# A nanobody against a MaoC family dehydratase

A phenylalanine projecting from a β-strand was the landmark of this site on a MaoC family dehydratase from Thermotogota. Threonines and a valine shared the surface, along with several charged side chains.

Target sequence: MDFSDIGIGMINRQTFFVSEERVRAFAELTGDMNPVHLDEEFAKSTQFGRRIAHGMLVSSFISKVLGRDFPGDGTIYVAQKVRFRRPVFIGDTVVVEVEVTEKNEEKRRLILRTDVINESGEKVIIGEAEVMKP

Starting nanobody: ELQLVESGGGLVQAGGSLTVSCAASGRLEDALEVGWSRQAPGKERELVAGIFTSGEIYYADTVKGRFTISRDNAKNTLYLQMNSLKPEDTAMYYCAALVAGRSGPLVKYWGQGTQVTVSG

A model of the two together, with the target as the first chain:
Amino acid sequence: MDFSDIGIGMINRQTFFVSEERVRAFAELTGDMNPVHLDEEFAKSTQFGRRIAHGMLVSSFISKVLGRDFPGDGTIYVAQKVRFRRPVFIGDTVVVEVEVTEKNEEKRRLILRTDVINESGEKVIIGEAEVMKP
Amino acid sequence: ELQLVESGGGLVQAGGSLTVSCAASGRLEDALEVGWSRQAPGKERELVAGIFTSGEIYYADTVKGRFTISRDNAKNTLYLQMNSLKPEDTAMYYCAALVAGRSGPLVKYWGQGTQVTVSG
Repeated sequence: MDFSDIGIGMINRQTFFVSEERVRAFAELTGDMNPVHLDEEFAKSTQFGRRIAHGMLVSSFISKVLGRDFPGDGTIYVAQKVRFRRPVFIGDTVVVEVEVTEKNEEKRRLILRTDVINESGEKVIIGEAEVMKP
Repeated sequence: ELQLVESGGGLVQAGGSLTVSCAASGRLEDALEVGWSRQAPGKERELVAGIFTSGEIYYADTVKGRFTISRDNAKNTLYLQMNSLKPEDTAMYYCAALVAGRSGPLVKYWGQGTQVTVSG
């Protein structure tokens, strides 16, 4: 998608399944072996009561959406802010929702709202990205 | 409103194969998620296979290697091909689609289900 085709208010949504395999792979890749993500008995004693996905794994889905779906290939990430609002459990489906809120024609930059939403419609991550589309 | 109608269920012997289908009244390609779930008597509904807009296809561990989900966008039909069936696969099989309105909320639509019974 060319930069000229992108307008303020455009929205893109993509779904991701938060599988146990995905959580274990992220832990191994990054070294983030916090037992709240991997050890069901440990997670039982926490305020969550069950294992939760890494917040950064779930946040990483935003990067895939921006880089491959909308604005898509060639997009350069400049900045990302995220705030974790609710836990994401293993077996959850999440929706990454991105919306163009600002467009700078001269610098070819976009500001996007980048939220992650569970199937109940609750925001699990709220965020904002700045990208450049050369 | 999206309508989903499952068909193709029935009685099959253990080790056999069966394909169930789900016809949709709208474009399945536009759904954010489509999938098959099943519910055995006295048990909770569980996701068996799903197609996500991320490009991911998911299978539950209990069916991996035996079941194949596919979608025919031209026919607006979702399929689940079930091979090497076991008695524990006996369940009501439901088709589901997650849809977002243009500016409306996320809605998950379910079919009425089709019964699969594996004997032996």

The starting binder surrounded this residue, target F17, with L47, F52 and Y58. Numbering is sequential along each chain. All structures and outcomes here were predicted by a model and have not been verified by experiment.

## 1. S54->Y, E56->A, G101->Q

In CDR2, binder S54 hydrogen-bonded to target T15 and K64 and lay against F16. Binder E56 paired with target R22, and G101 in CDR3 grazed target R13. The variant was predicted to bind far more weakly and was dropped. It had no reliable pose. Tyrosine may have crowded the strand, but no substitution could be blamed individually.

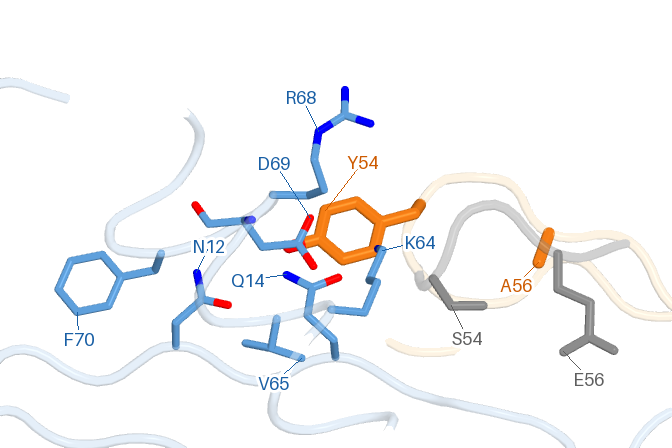
S54->Y and E56->A laid onto the earlier pose near target Q14, K64 and D69, with old side chains gray, new ones orange and target residues blue. Each close-up shows one of several predicted models, with close polar atoms joined by dashes; only those that persist from model to model count as bonds in the text.

## 2. E33->S, A100->V

Binder E33, in CDR1, sat near the like charge of target E119, while A100 in CDR3 touched target R13. Expected to be a much stronger binder, this variant became the best design so far. Serine rested on target T15, valine kept the R13 contact, and binder L32 gained packing against target T15 and V95. Both charge relief and closer packing may have contributed.

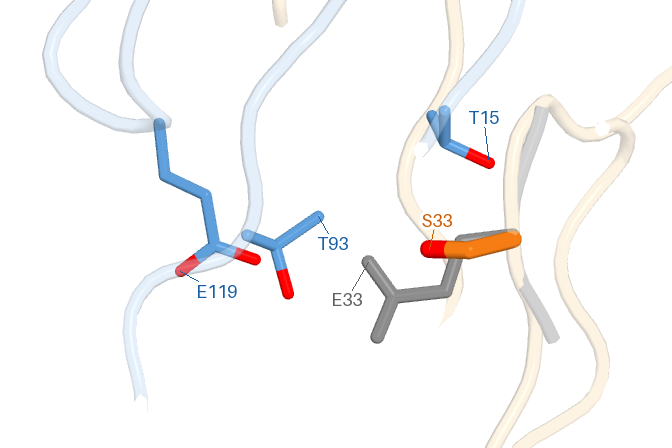
E33->S beside target T15, T93 and E119.

## 3. T53->S

Binder T53, in CDR2, hydrogen-bonded to target Q14 and T15 and leaned on Q14. Predicted binding was essentially unchanged, and threonine stayed. Serine retained the hydroxyl and the same bonds, which probably sufficed here, although binder S33 and K108 lost some packing.

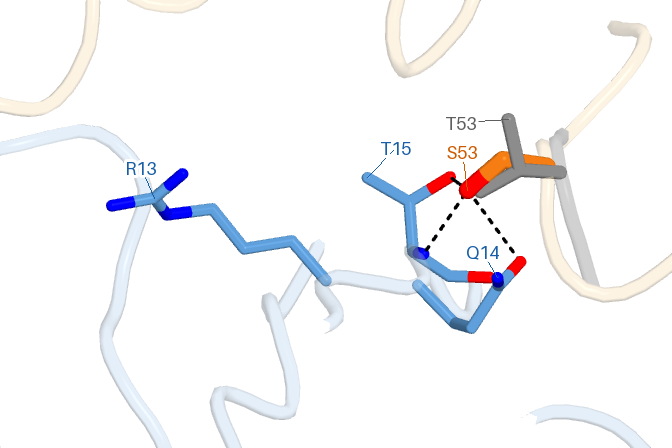
T53->S beside target R13, Q14 and T15.

## 4. S33->L, V100->W, L106->F

Binder S33 touched target T15, and in CDR3, V100 met target R13 while L106 covered target V95 and I117. The variant was expected to be a much weaker binder and was discarded. No dependable pose emerged, perhaps because three larger side chains overfilled the interface.

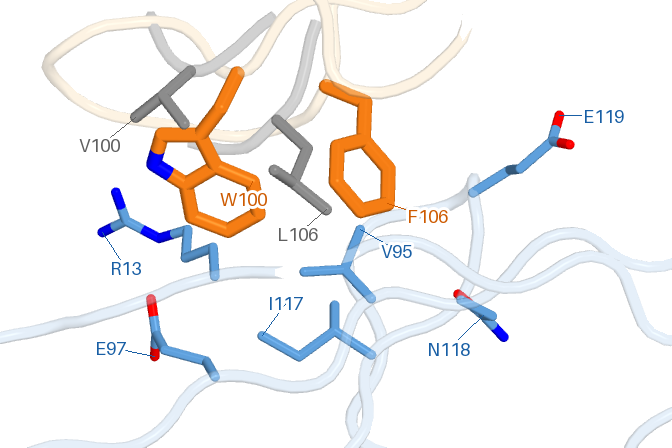
L106->F and V100->W near target R13, V95 and I117.

## 5. L106->M

Binder L106 lay on the hydrophobic pair of target V95 and I117. Methionine was predicted to bind about equally well, so leucine remained. The flexible, nonpolar replacement reached the same pair, a likely reason for the tolerance, though binder L32 lost its packing on target T15.

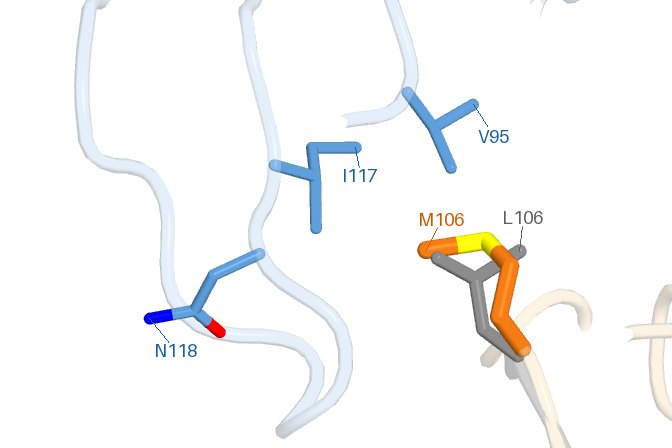
L106->M beside target V95 and I117.

## 6. S33->W

Binder S33 rested against target T15. Tryptophan left the expected affinity about level and was not adopted. It instead lay against target E119 and hydrogen-bonded to it, apparently trading one contact for another of similar value.

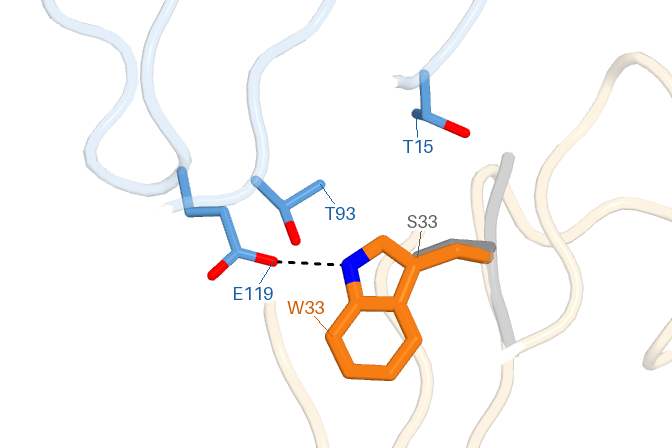
S33->W among target T15, T93 and E119.

## 7. L32->Y, G104->V

Binder L32, in CDR1, touched target T15 and V95 and bonded to T15 through its backbone. Binder G104 had no lasting partner. The variant was predicted to bind more weakly and was set aside.

Tyrosine kept target T15 and engaged R13 but left V95, while the new valine found no steady contact. Binder S33 and V100 also lost their packing. The ring may have disturbed its neighbours, though replacing glycine could also have strained CDR3.

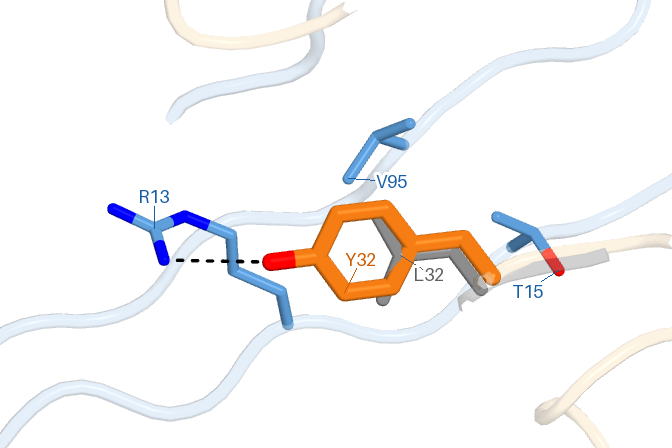
L32->Y near target R13, T15 and V95.

## 8. S33->D

Binder S33 offered target T15 a small, neutral side chain. The aspartate variant was expected to be a weaker binder, and serine stayed. Aspartate still touched T15 but returned a negative charge to the vicinity of target E119, and binder L32 lost packing on T15. Repulsion was the likely cause, consistent with variant 2.

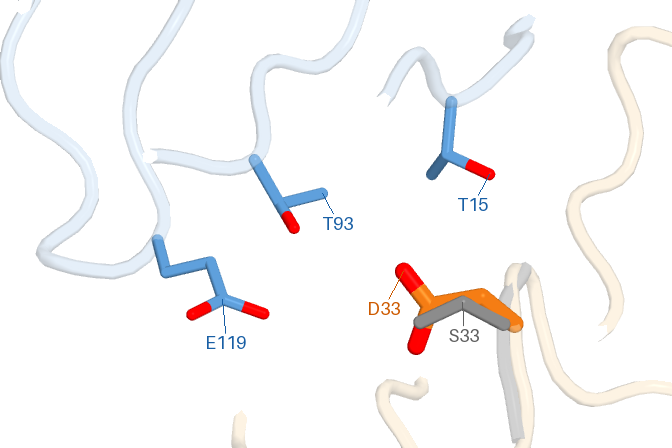
S33->D beside target T15, T93 and E119.

## 9. T53->W

Binder T53 held target Q14 and T15 through side-chain and backbone hydrogen bonds. With tryptophan, the design was predicted to bind far more weakly and was rejected. It could not be placed reliably. The indole lacked the hydroxyl and was probably too large to sit against the strand.

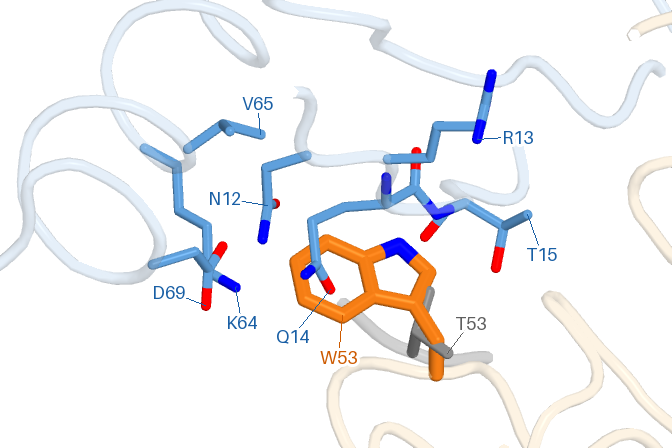
T53->W laid onto the earlier pose near target Q14, T15 and K64.

## 10. S33->G, V100->P, L106->V

Binder S33 contacted target T15, binder V100 met target R13, and binder L106 spanned target V95 and I117. Much weaker binding was predicted, and none of the substitutions was kept. No trustworthy pose was found. Glycine and proline may have reshaped the loops, or the shorter valine may have fallen short of its partners.

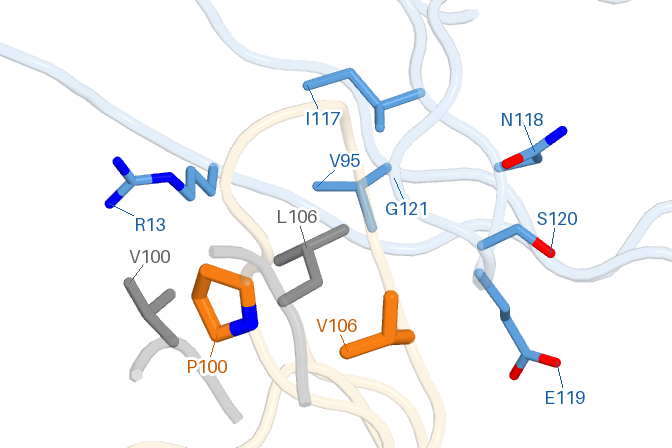
L106->V and V100->P laid onto the earlier pose near target R13, V95 and I117.

## 11. S54->R

Binder S54 bonded to the backbone of target T15 and to target K64, and touched F16. The variant was predicted to bind more tightly and became the best design so far. Arginine exchanged those contacts for a salt bridge to D69 on a target helix, and binder T53 gained packing on target T15. Reaching this acid with a long, basic side chain apparently outweighed the lost bonds.

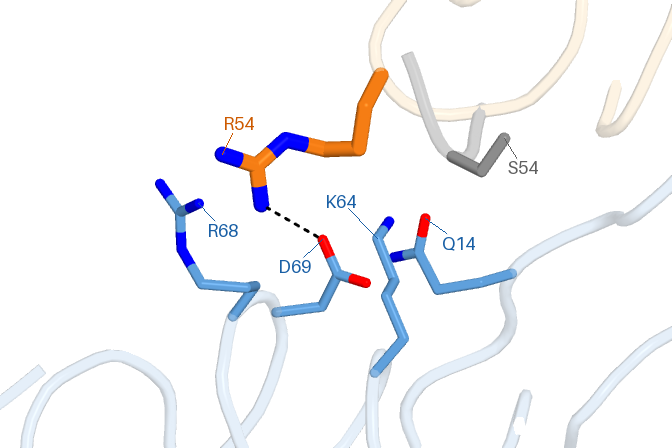
S54->R, with the old binder laid onto the new pose, near target K64, R68 and D69.

## 12. E56->D

Binder E56 now only brushed target R22 and K64. Aspartate was expected to give a weaker binder, so glutamate remained. The new side chain had no steady contact, suggesting that an acid one methylene shorter could not reach these basic residues.

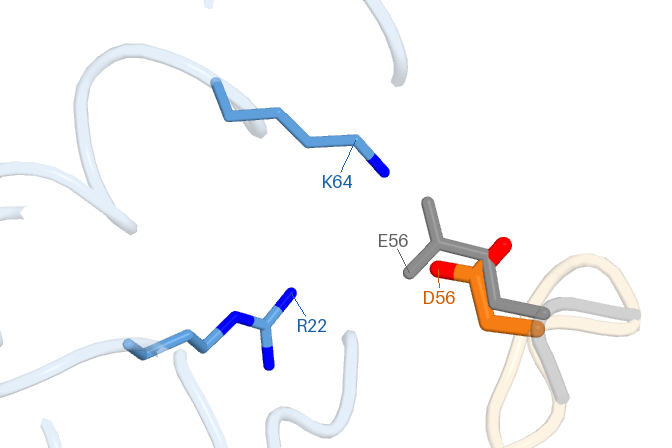
E56->D near target R22 and K64.

## 13. T53->S

Next to R54, binder T53 both hydrogen-bonded to and rested on target Q14 and T15. This time serine was predicted to bind far more weakly, and it was not retained. The hydrogen bonds survived, but the T15 packing disappeared, and binder R54 lay near the like charges of target K64 and R68. Threonine's methyl group may have helped position the arginine in this background.

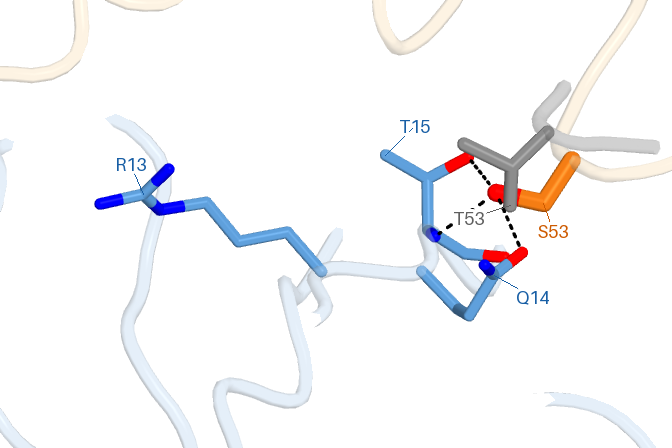
T53->S against target R13, Q14 and T15.

## 14. T53->S, R54->S, G101->L

Binder T53 engaged target Q14 and T15, binder R54 bridged to target D69, and binder G101 had no regular partner. Expected affinity was about the same, and the best design so far stood.

Binder S53 kept the hydrogen bonds, S54 returned to target T15, F16 and K64 and also bonded to Q14, and binder L101 remained free. Serine at 53 seemed easier to accommodate without the arginine, although a contribution from leucine could not be excluded.

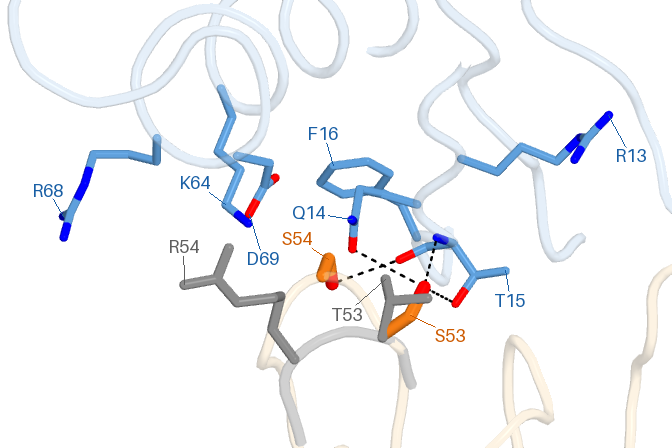
T53->S and R54->S near target Q14, T15, F16 and D69.

## 15. T53->S, R102->S

Binder T53 lay against target Q14 and T15, whereas R102 in CDR3 made no persistent contact. The variant was expected to be a far weaker binder and was dropped. Binder S53 again lost the packing on target T15, and binder S102 found no partner. The resemblance to variant 13 pointed to position 53 as the likely cause.

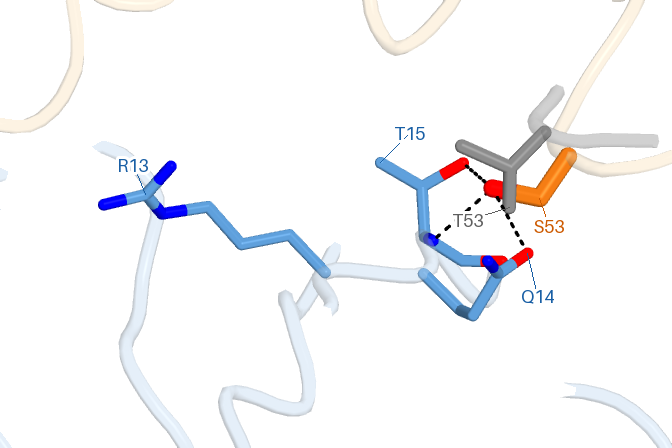
T53->S alongside target R13, Q14 and T15.

## 16. S33->A, T53->S, P105->R

Binder S33 by now only skimmed target T15, binder T53 held target Q14 and T15, and P105 in CDR3 had no stable contact. The variant was predicted to bind more tightly, and all three substitutions were kept.

Alanine settled against target T15, serine preserved the hydrogen bonds without packing on T15, and arginine made no steady contact. Alanine's methyl group may have compensated for threonine's, or removing proline may have relaxed CDR3. The contacts did not fully explain the gain.

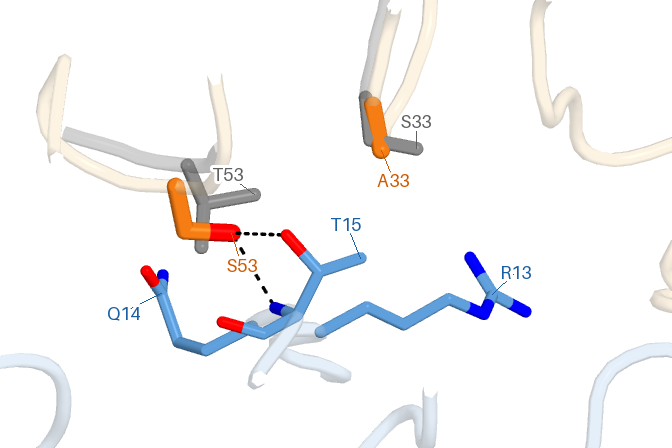
T53->S and S33->A near target R13, Q14 and T15.

## What the target wanted

Variant 16 was the best overall and was predicted to bind far more tightly than the start. It carried E33->A, T53->S, S54->R, A100->V and P105->R.

Final nanobody: ELQLVESGGGLVQAGGSLTVSCAASGRLEDALAVGWSRQAPGKERELVAGIFSRGEIYYADTVKGRFTISRDNAKNTLYLQMNSLKPEDTAMYYCAALVVGRSGRLVKYWGQGTQVTVSG

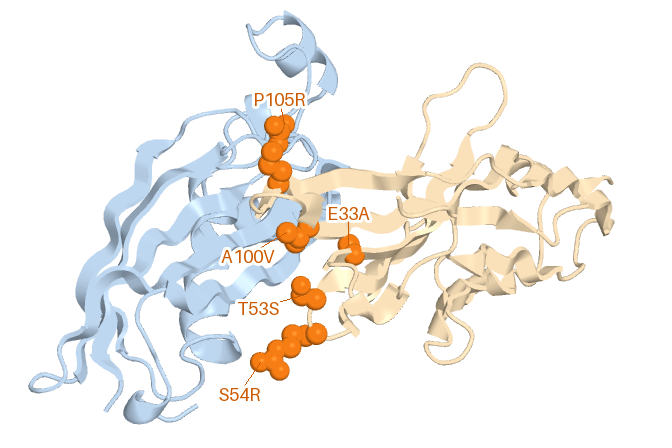
The final complex, with the target pale blue, the binder pale orange and side chains that differ from the start as orange spheres.

The predictions favored a small hydroxyl side chain at binder position 53, bonded to target Q14 and T15, and arginine at 54, reaching target D69. They favored moderate aliphatic residues at binder positions 32, 100 and 106, covering target R13, T15, V95 and I117. Binder position 33 suited a neutral residue such as alanine or serine, and 56 suited glutamate, long enough to reach target R22.

Binder L47, F52 and Y58 enclosed target F17, while binder K64 and K108 paired with target E21 and E119. These positions were never varied, so their preferences remained untested.

The predictions disfavored an acid at binder position 33, tryptophan at 53, aspartate at 56, and the combined reshaping of 33, 100 and 106. Serine at 53 depended on its surroundings: beside R54, it was favored only when A33 and R105 came with it.